# Designing a nanobody against TrbH

The target was TrbH, a conjugal transfer protein from Legionellaceae, and the sequence used may represent just one domain of it. The site considered here was a surface of β-strands and the loops beside them.

Target sequence: MKKLSVLLLVILLSSCTSMQYGNFTVASQSKDIYLAKDATSQLIRIYPPAQNTFYISQKVNDGFGINLIHEMRNKGYGVIENIQPRQKANFFYIVDEIKSGYHYRVSLYIGSQTLSRIYVKTKENIAPTSPWSHKE

The binder was a 115-residue nanobody, a single antibody domain whose framework supports three variable loops, CDR1, CDR2 and CDR3.

Starting sequence: QVQLVESGGGLVQAGGSLRLSCAASGFTISGYFAAWYRQAPGKEREWVAAISSSGSQTKYADSVKGRFTISRDNAKNTVYLQMNSLKPEDTAVYYCYVQSRRSYWGQGTQVTVSA

Predicted starting complex, target first:
Amino acid sequence: MKKLSVLLLVILLSSCTSMQYGNFTVASQSKDIYLAKDATSQLIRIYPPAQNTFYISQKVNDGFGINLIHEMRNKGYGVIENIQPRQKANFFYIVDEIKSGYHYRVSLYIGSQTLSRIYVKTKENIAPTSPWSHKE
Amino acid sequence: QVQLVESGGGLVQAGGSLRLSCAASGFTISGYFAAWYRQAPGKEREWVAAISSSGSQTKYADSVKGRFTISRDNAKNTVYLQMNSLKPEDTAVYYCYVQSRRSYWGQGTQVTVSA
């Protein structure tokens, strides 16, 4: 068997390095800022900033990720980037285009927990189409 | 049973081409981000290519840009990696990856590129 922590283990536990990319949407400053602020608002509802430091397991060079880290730090979170090896990494994100040009999903993976929300984009606006989901 | 099964690996001469397939069973991949990773002997696993759940956005590692193409056929529940202009440095075990609530990895398929 392989313990759960070895979901990379049996074959692949040779270190599971940080995910290189996690944002699969066309860059848009207004969208990236909006999504980052909405994600940070949800994090605050669940993880008090003074009590939580997040160790990011991915390289962050996209507009969503840059804005997310900025917003989280502004709210008082400790955010440690470029964790290598993955000995403390406990946070990564995926921003996905689930319907081309129209529907996006933000997913935050925090330890064994997943937060996600779906958004619709029109020409001028972006808005959520669902509440935040919180799964363990 | 949820499974990802890679196929299409093998031995090929430098300059040649291979097409890898990753077939999912036990769940539908159309709602999920997918990617290919590879691991050469003695090295850490590295990301190769990724594709959005809709297929409209793709990204590639610099070492494979222009030579590899990731695609998906959501009706067939399958992700592909077309590898052209192969080099000995591309020799590795290639793994399919899908992230839903959990991370799913395939067992891997060996690609060997001889000079």
């Amino acid at each position: 068997m392989k313990k759960l922590s070895v979901l990379l283990l049996v074959i692949l536990l040779s270190s599971c390095t940080s995910m290189q990319y996690g944002n699969f949407t066309v860059a848009s400053q207004s969208k990236d800022i909006y999504l980052a602020k909405d994600a940070t608002s949800q994090l605050i509802r669940i993880y008090p900033p003074a009590q939580n430091t997040f160790y990011i397991s991915q390289k962050v060079n996209d507009g969503f990720g840059i804005n997310l880290i900025h917003e989280m730090r502004n709210k008082g979170y400790g955010v440690i980037e470029n964790i290598q090896p993955r000995q403390k990494a406990n946070f990564f994100y995926i921003v996905d285009e689930i319907k081309s040009g129209y529907h996006y999903r933000v997913s935050l993976y925090i330890g064994s927990q997943t937060l996600s929300r779906i958004y619709v984009k029109t020409k001028e606006n972006i808005a959520p189409t669902s509440p935040w989901s919180h799964k363990e | 049973q949820v499974q990802l099964v890679e196929s299409g690996g093998g031995l090929v001469q430098a300059g040649g081409s291979l097409r890898l397939s990753c077939a999912a069973s036990g769940f539908t991949i159309s709602g999920y981000f997918a990617a290919w990773y590879r691991q050469a002997p003695g090295k850490e696993r590295e990301w190769v290519a990724a594709i959005s759940s809709s297929g409209s956005q793709t990204k590639y590692a610099d070492s494979v840009k222009g030579r590899f193409t990731i695609s998906r056929d959501n009706a067939k529940n399958t992700v592909y990696l077309q590898m052209n202009s192969l080099k000995p440095e591309d020799t590795a075990v290639y793994y399919c990856y899908v992230q839903s609530r959990r991370s799913y990895w395939g067992q891997g398929t060996q690609v060997t590129v001889s000079a």

Residues are numbered sequentially along each chain, not by an antibody scheme. Each variant was made from the best design so far, called the baseline, and compared with it. Every structure and binding outcome described here was computed, not measured.

## CDR2 and its neighboring loops

The first variant combined Q57N in CDR2 with S103R in CDR3. The starting design could not be placed reliably on the target, so none of its residues, including Q57 and S103, had assignable contacts. In this variant, the binder's predicted hold on the target was weaker. Its position remained uncertain, leaving no contacts to explain the loss, and the baseline stayed as it was.

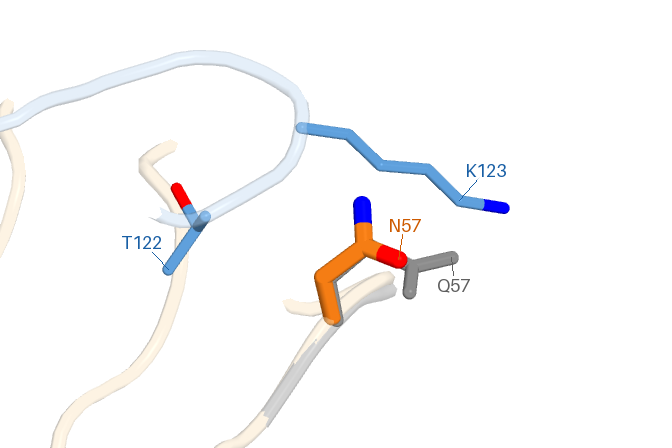
Q57N near target T122 and K123, with the old binder laid onto the new pose, the old side chain in gray, the new one in orange and target residues in blue. In every panel, a dashed line is a polar contact in that particular model; some don't hold up in repeat predictions, and the text doesn't count them.

S52D and S54D replaced two neutral CDR2 serines, neither with a known partner, with negatively charged aspartates. This form of the binder was predicted to grip the target less tightly. Carboxylates are costly to bury without a partner, but the pose was too doubtful to say whether that applied here.

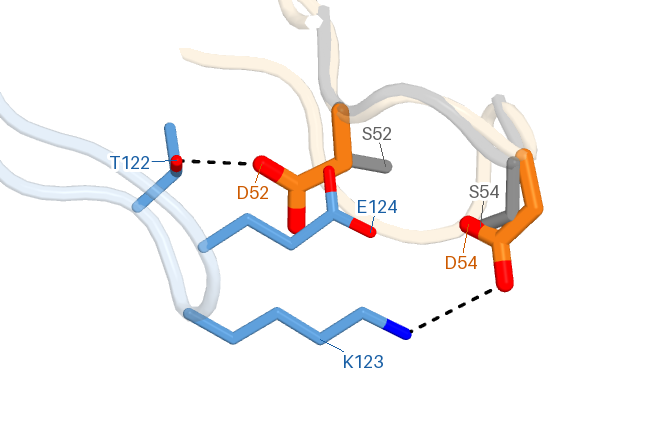
S52D and S54D with target T122, K123 and E124, the old binder overlaid on the new pose.

S54D was next paired with R101S in CDR3, adding a negative charge and removing a positive one. The prediction was that this pair probably impaired binding. No dependable interface emerged, and the effects of the two mutations could not be separated.

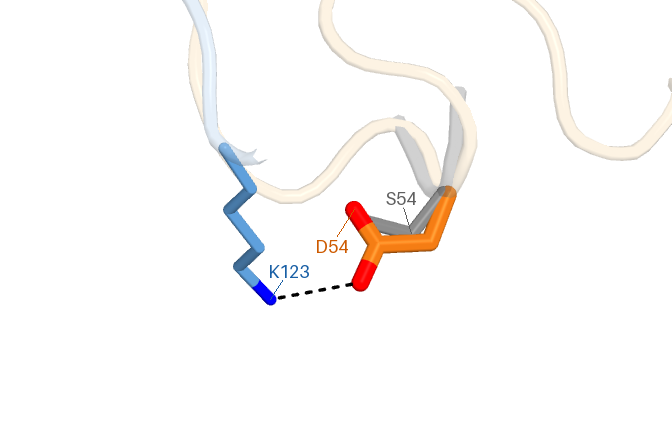
S54D with target K123, the old binder overlaid on the new pose.

Y32L exchanged an aromatic CDR1 side chain for an aliphatic one, while S52E put a long acidic residue into CDR2. The pair is best thought of as a predicted downgrade to binding. Neither new residue had trustworthy contacts, so the cause stayed unknown.

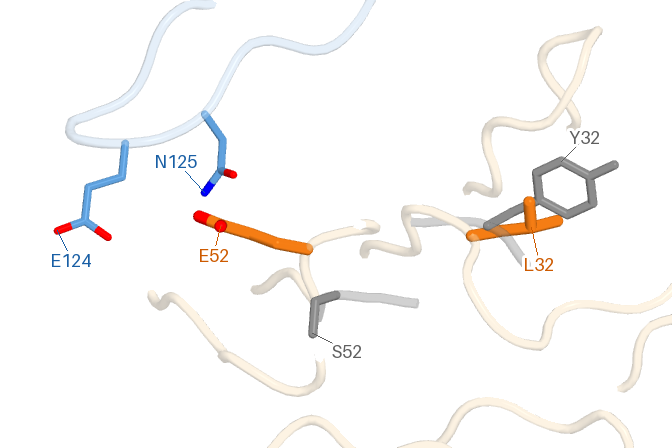
Y32L and S52E with target E124 and N125, the old binder overlaid on the new pose.

## Individual positions in CDR3 and CDR2

S103R was then tried alone, replacing a small CDR3 serine with a long, positively charged arginine. The computed verdict was detrimental. On this background, arginine by itself did not give the nanobody a defined place on the target.

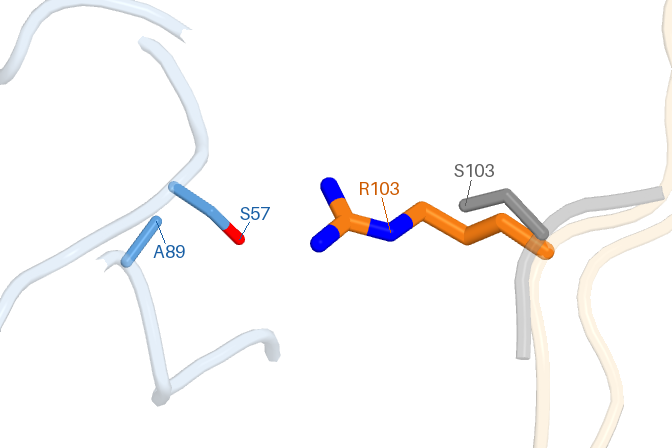
S103R with target S57 and A89, the old binder overlaid on the new pose.

S52T kept the hydroxyl of binder S52 and added a methyl group. Introducing it lowered predicted binding, again without a reliable pose. Aspartate, glutamate and threonine at this position had now all appeared in poorer variants, although only threonine had been tested alone.

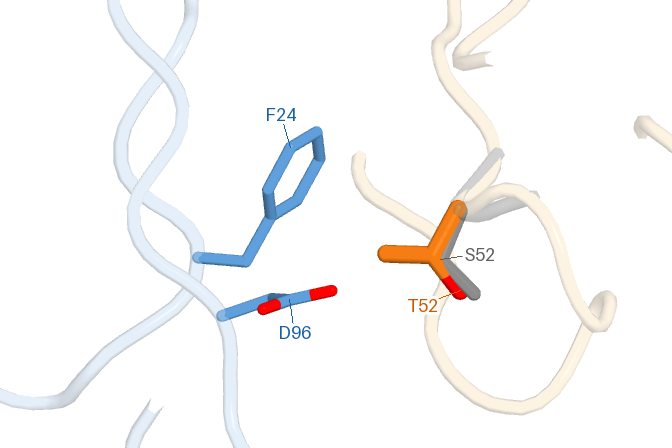
S52T with target F24 and D96, the old binder overlaid on the new pose.

S54K put a flexible, positively charged lysine in place of another CDR2 serine. In this variant, the modelled hold on the target was weaker. Neither charge at position 54 had produced a better design, but there was no settled interface to show why.

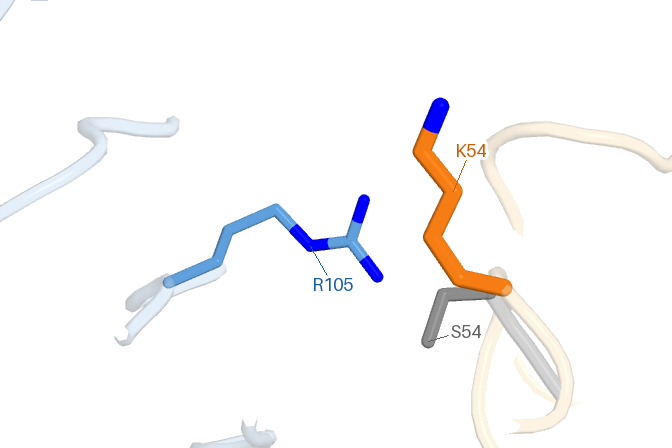
S54K with target R105, the old binder overlaid on the new pose.

## Side chains and backbone across the loops

F33W enlarged an aromatic residue in CDR1, and S56G removed a side chain from CDR2, freeing its backbone. This form was expected to grip the target less tightly. Its placement was unresolved, so neither the added bulk nor the added flexibility could be blamed.

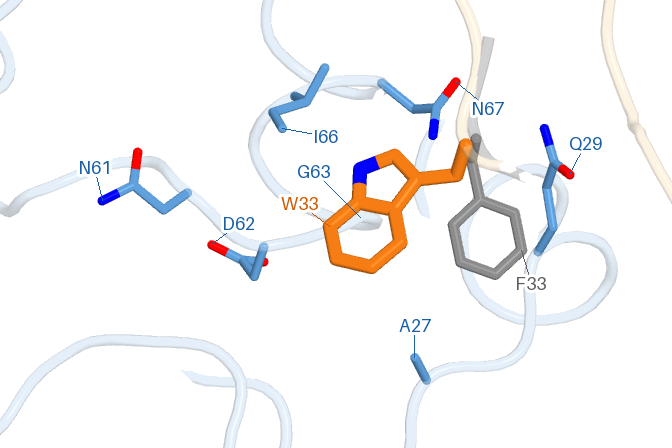
F33W with target residues including A27, Q29, D62 and I66, the old binder overlaid on the new pose.

I51M swapped a branched CDR2 side chain for an unbranched one, and S100P restricted the CDR3 backbone with proline. Judging from the prediction, these mutations probably impaired binding. There were no credible contacts to interpret, and the starting design remained the baseline.

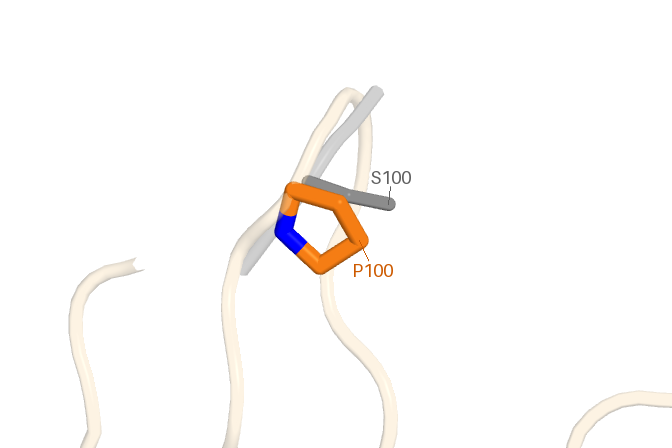
S100P, with the old binder overlaid on the new pose and no target residue close enough to draw.

S100G and S103R changed two CDR3 serines, still without assignable partners, to glycine and arginine. This combination amounted to an upgrade in predicted binding and became the baseline. The nanobody now had a defined pose, in which its G100 grazed target R105 and its R103 lay against target Y109.

Arginine suits an aromatic neighbor because its flat guanidinium group and long stem can both rest on a ring. Yet S103R alone had been unfavorable. One inference is that glycine let CDR3 adopt a shape in which arginine became useful, though S100G was never tested separately.

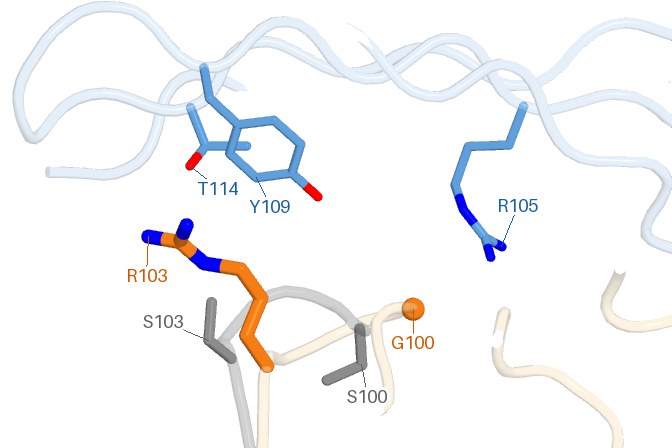
S100G and S103R with target R105, Y109 and T114, the old binder overlaid on the new pose.

## The target's N-terminal loop and adjacent strands

The next variant combined K59H with G100W. Binder K59 had hydrogen-bonded to the backbone of target N23 and rested on target F24, whereas binder G100 had only brushed target R105. The computed verdict was severely detrimental, and both mutations were discarded.

The defined pose disappeared. Histidine may have lacked lysine's reach, or tryptophan may have been too large for a spot that suited glycine. Either mutation, or both, could have caused the loss.

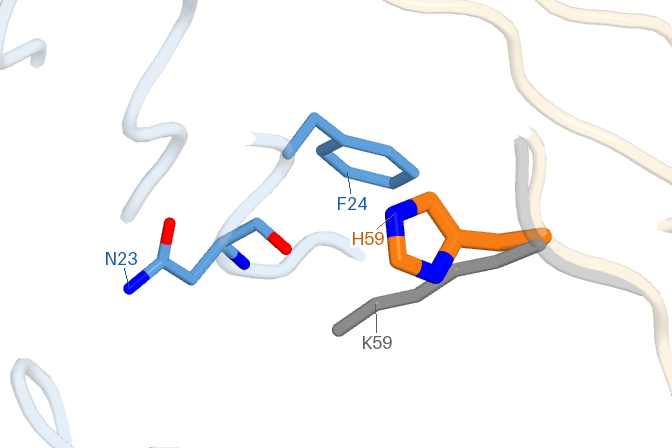
K59H with target N23 and F24, the variant overlaid on the earlier design's pose.

F33I and R101D came next. Binder F33 had packed against target F24 and I94, and the backbone of binder R101 had hydrogen-bonded to target K135. Introducing the pair raised predicted binding, and both were carried forward.

I33 kept the contacts with target F24 and I94 and added M19 and D96, while D101 formed a salt bridge with target K135. Elsewhere, binder Y37 lost its packing against target M19, and binder Q99 lost a hydrogen bond to target Y109. Isoleucine may have fitted the largely hydrophobic patch better than a flat ring, and removing a positive charge near K135 may have eased repulsion. Neither mutation was isolated, and the earlier removal of that charge, by R101S alongside S54D, had not helped a binder that lacked a defined pose.

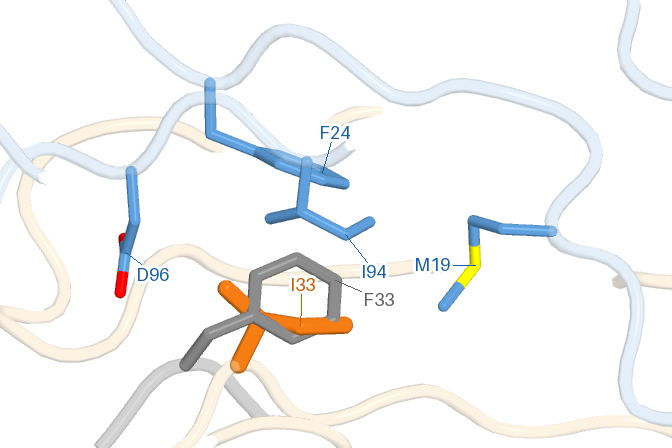
F33I with target M19, F24, I94 and D96.

Q99M replaced a polar CDR3 glutamine, which had lain against target I94 and Y109, with methionine. In this variant, the predicted hold on the target was stronger, making it the new baseline.

M99 retained both contacts and also reached target M19. Binder K59 gained packing against target Y21, as did binder D101 against target K135. The likely reason for the gain was that methionine offered similar length without a polar amide, a better match for hydrophobic surroundings where glutamine had already lost its hydrogen bond.

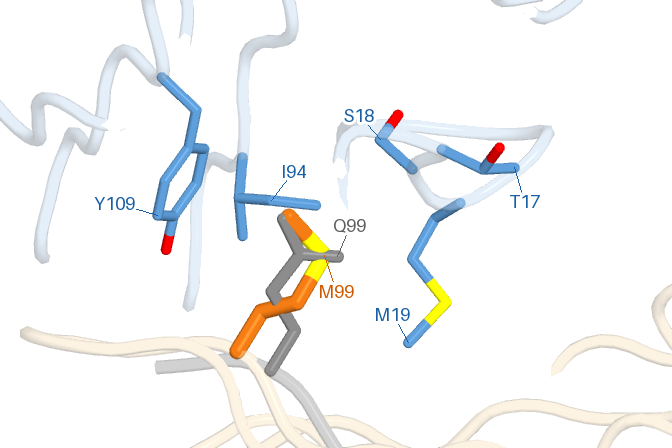
Q99M with target T17, S18, M19, I94 and Y109.

## CDR2 beside target E97 and I98

S54T added a methyl group to a serine that had hydrogen-bonded to the backbone of target E97 through both its own backbone and its side chain. According to the prediction, S54T probably improved binding, and it was kept.

T54 packed against target I98 in place of those hydrogen bonds, and the pose shifted. Target Y21 gained packing from binder I33 and A35 and a hydrogen bond from binder Y37. In exchange, Y37 lost its bond to the backbone of target S18, binder S56 lost its bond to target E97, and binder M99 left target M19. The benefit plausibly came from the new nonpolar contact together with the closer enclosure of Y21. A very small mutation had rearranged contacts well beyond its own position.

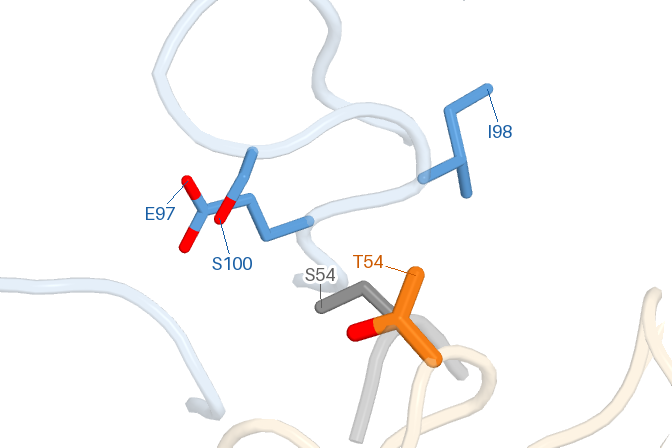
S54T with target E97, I98 and S100.

## CDR3 beside target Y109 and K135

R103S restored the original serine in place of an arginine that had rested on target Y109 and hydrogen-bonded to the backbone of target G111. This was a large downgrade in predicted binding, so the baseline kept R103.

S103 made no consistent contact with the target, and the pose shifted again. Binder S53 gained a hydrogen bond to the backbone of target E97, but binder I33, A35 and Y37 all lost their contacts with target Y21. R103 therefore seemed to help orient the whole nanobody. Its value depended on context, since the same arginine had been unfavorable when added alone to the starting design.

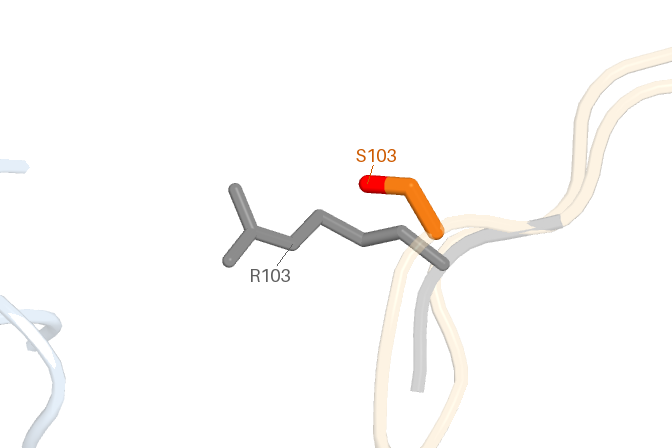
R103S, with the old binder overlaid on the new pose and no target residue close enough to draw.

D101N replaced the aspartate that had formed a salt bridge with target K135 with a neutral residue of similar shape. The computed verdict was inconsequential, and the baseline retained D101.

N101 made only glancing contact with target T114, S116 and K135, and a separate salt bridge between binder E44 and target R86 also vanished. Both bridges apparently contributed little overall, as often happens when charged groups can interact with water instead. This suggested that the earlier gain from F33I and R101D owed more to isoleucine, or to losing arginine, than to acquiring a negative charge.

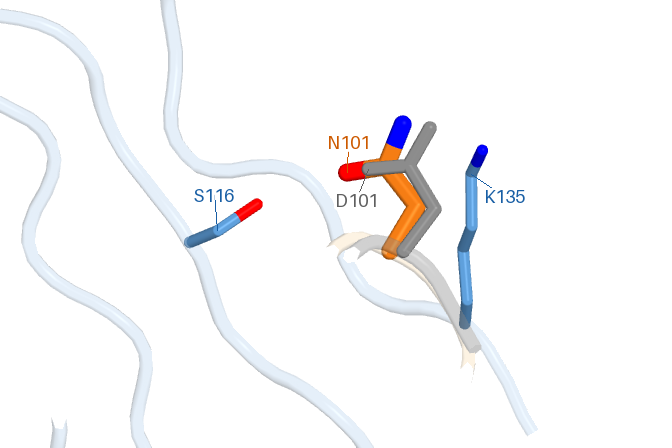
D101N with target S116 and K135.

## The whole interface

The best design was the baseline established by S54T. It carried F33I, S54T, Q99M, S100G, R101D and S103R, had a confidently modelled interface, and was predicted to bind far better than the starting design.

Final sequence: QVQLVESGGGLVQAGGSLRLSCAASGFTISGYIAAWYRQAPGKEREWVAAISSTGSQTKYADSVKGRFTISRDNAKNTVYLQMNSLKPEDTAVYYCYVMGDRRYWGQGTQVTVSA

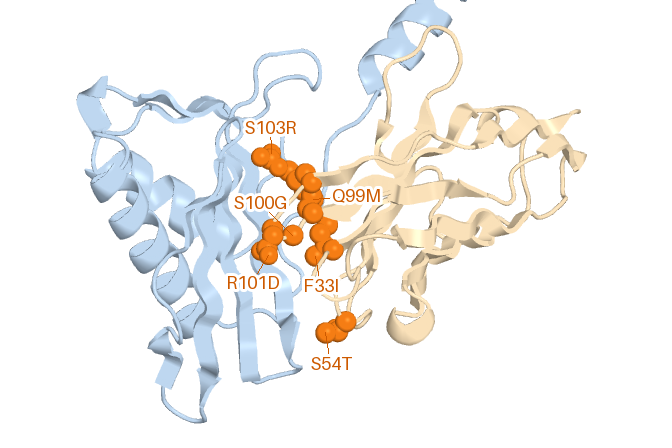
The final complex, with the target in pale blue, the binder in pale orange and side chains that differ from the start as orange spheres.

The predictions favored a binder that covered target Y21, F24, F92 and I94 with nonpolar side chains, including isoleucine at position 33 and methionine at 99, supported by A35, W47 and A50. Hydrogen bonds bordered this patch, from binder Y37 to target Y21, binder S53 to target D96, and binder K59 to the backbone of target N23. At position 54, they favored a small, neutral threonine against target I98.

In CDR3, they favored glycine at 100, whose backbone hydrogen-bonded to target Y109 in the final model, together with arginine at 103 to reach target Y109 and G111. Position 101 accepted either aspartate or asparagine. The clearest changes to avoid were shortening R103 to serine and combining K59H with G100W. Charged residues at 52 and 54 also appeared only in variants with poorer predicted binding, a weaker warning because none of those had a reliable pose.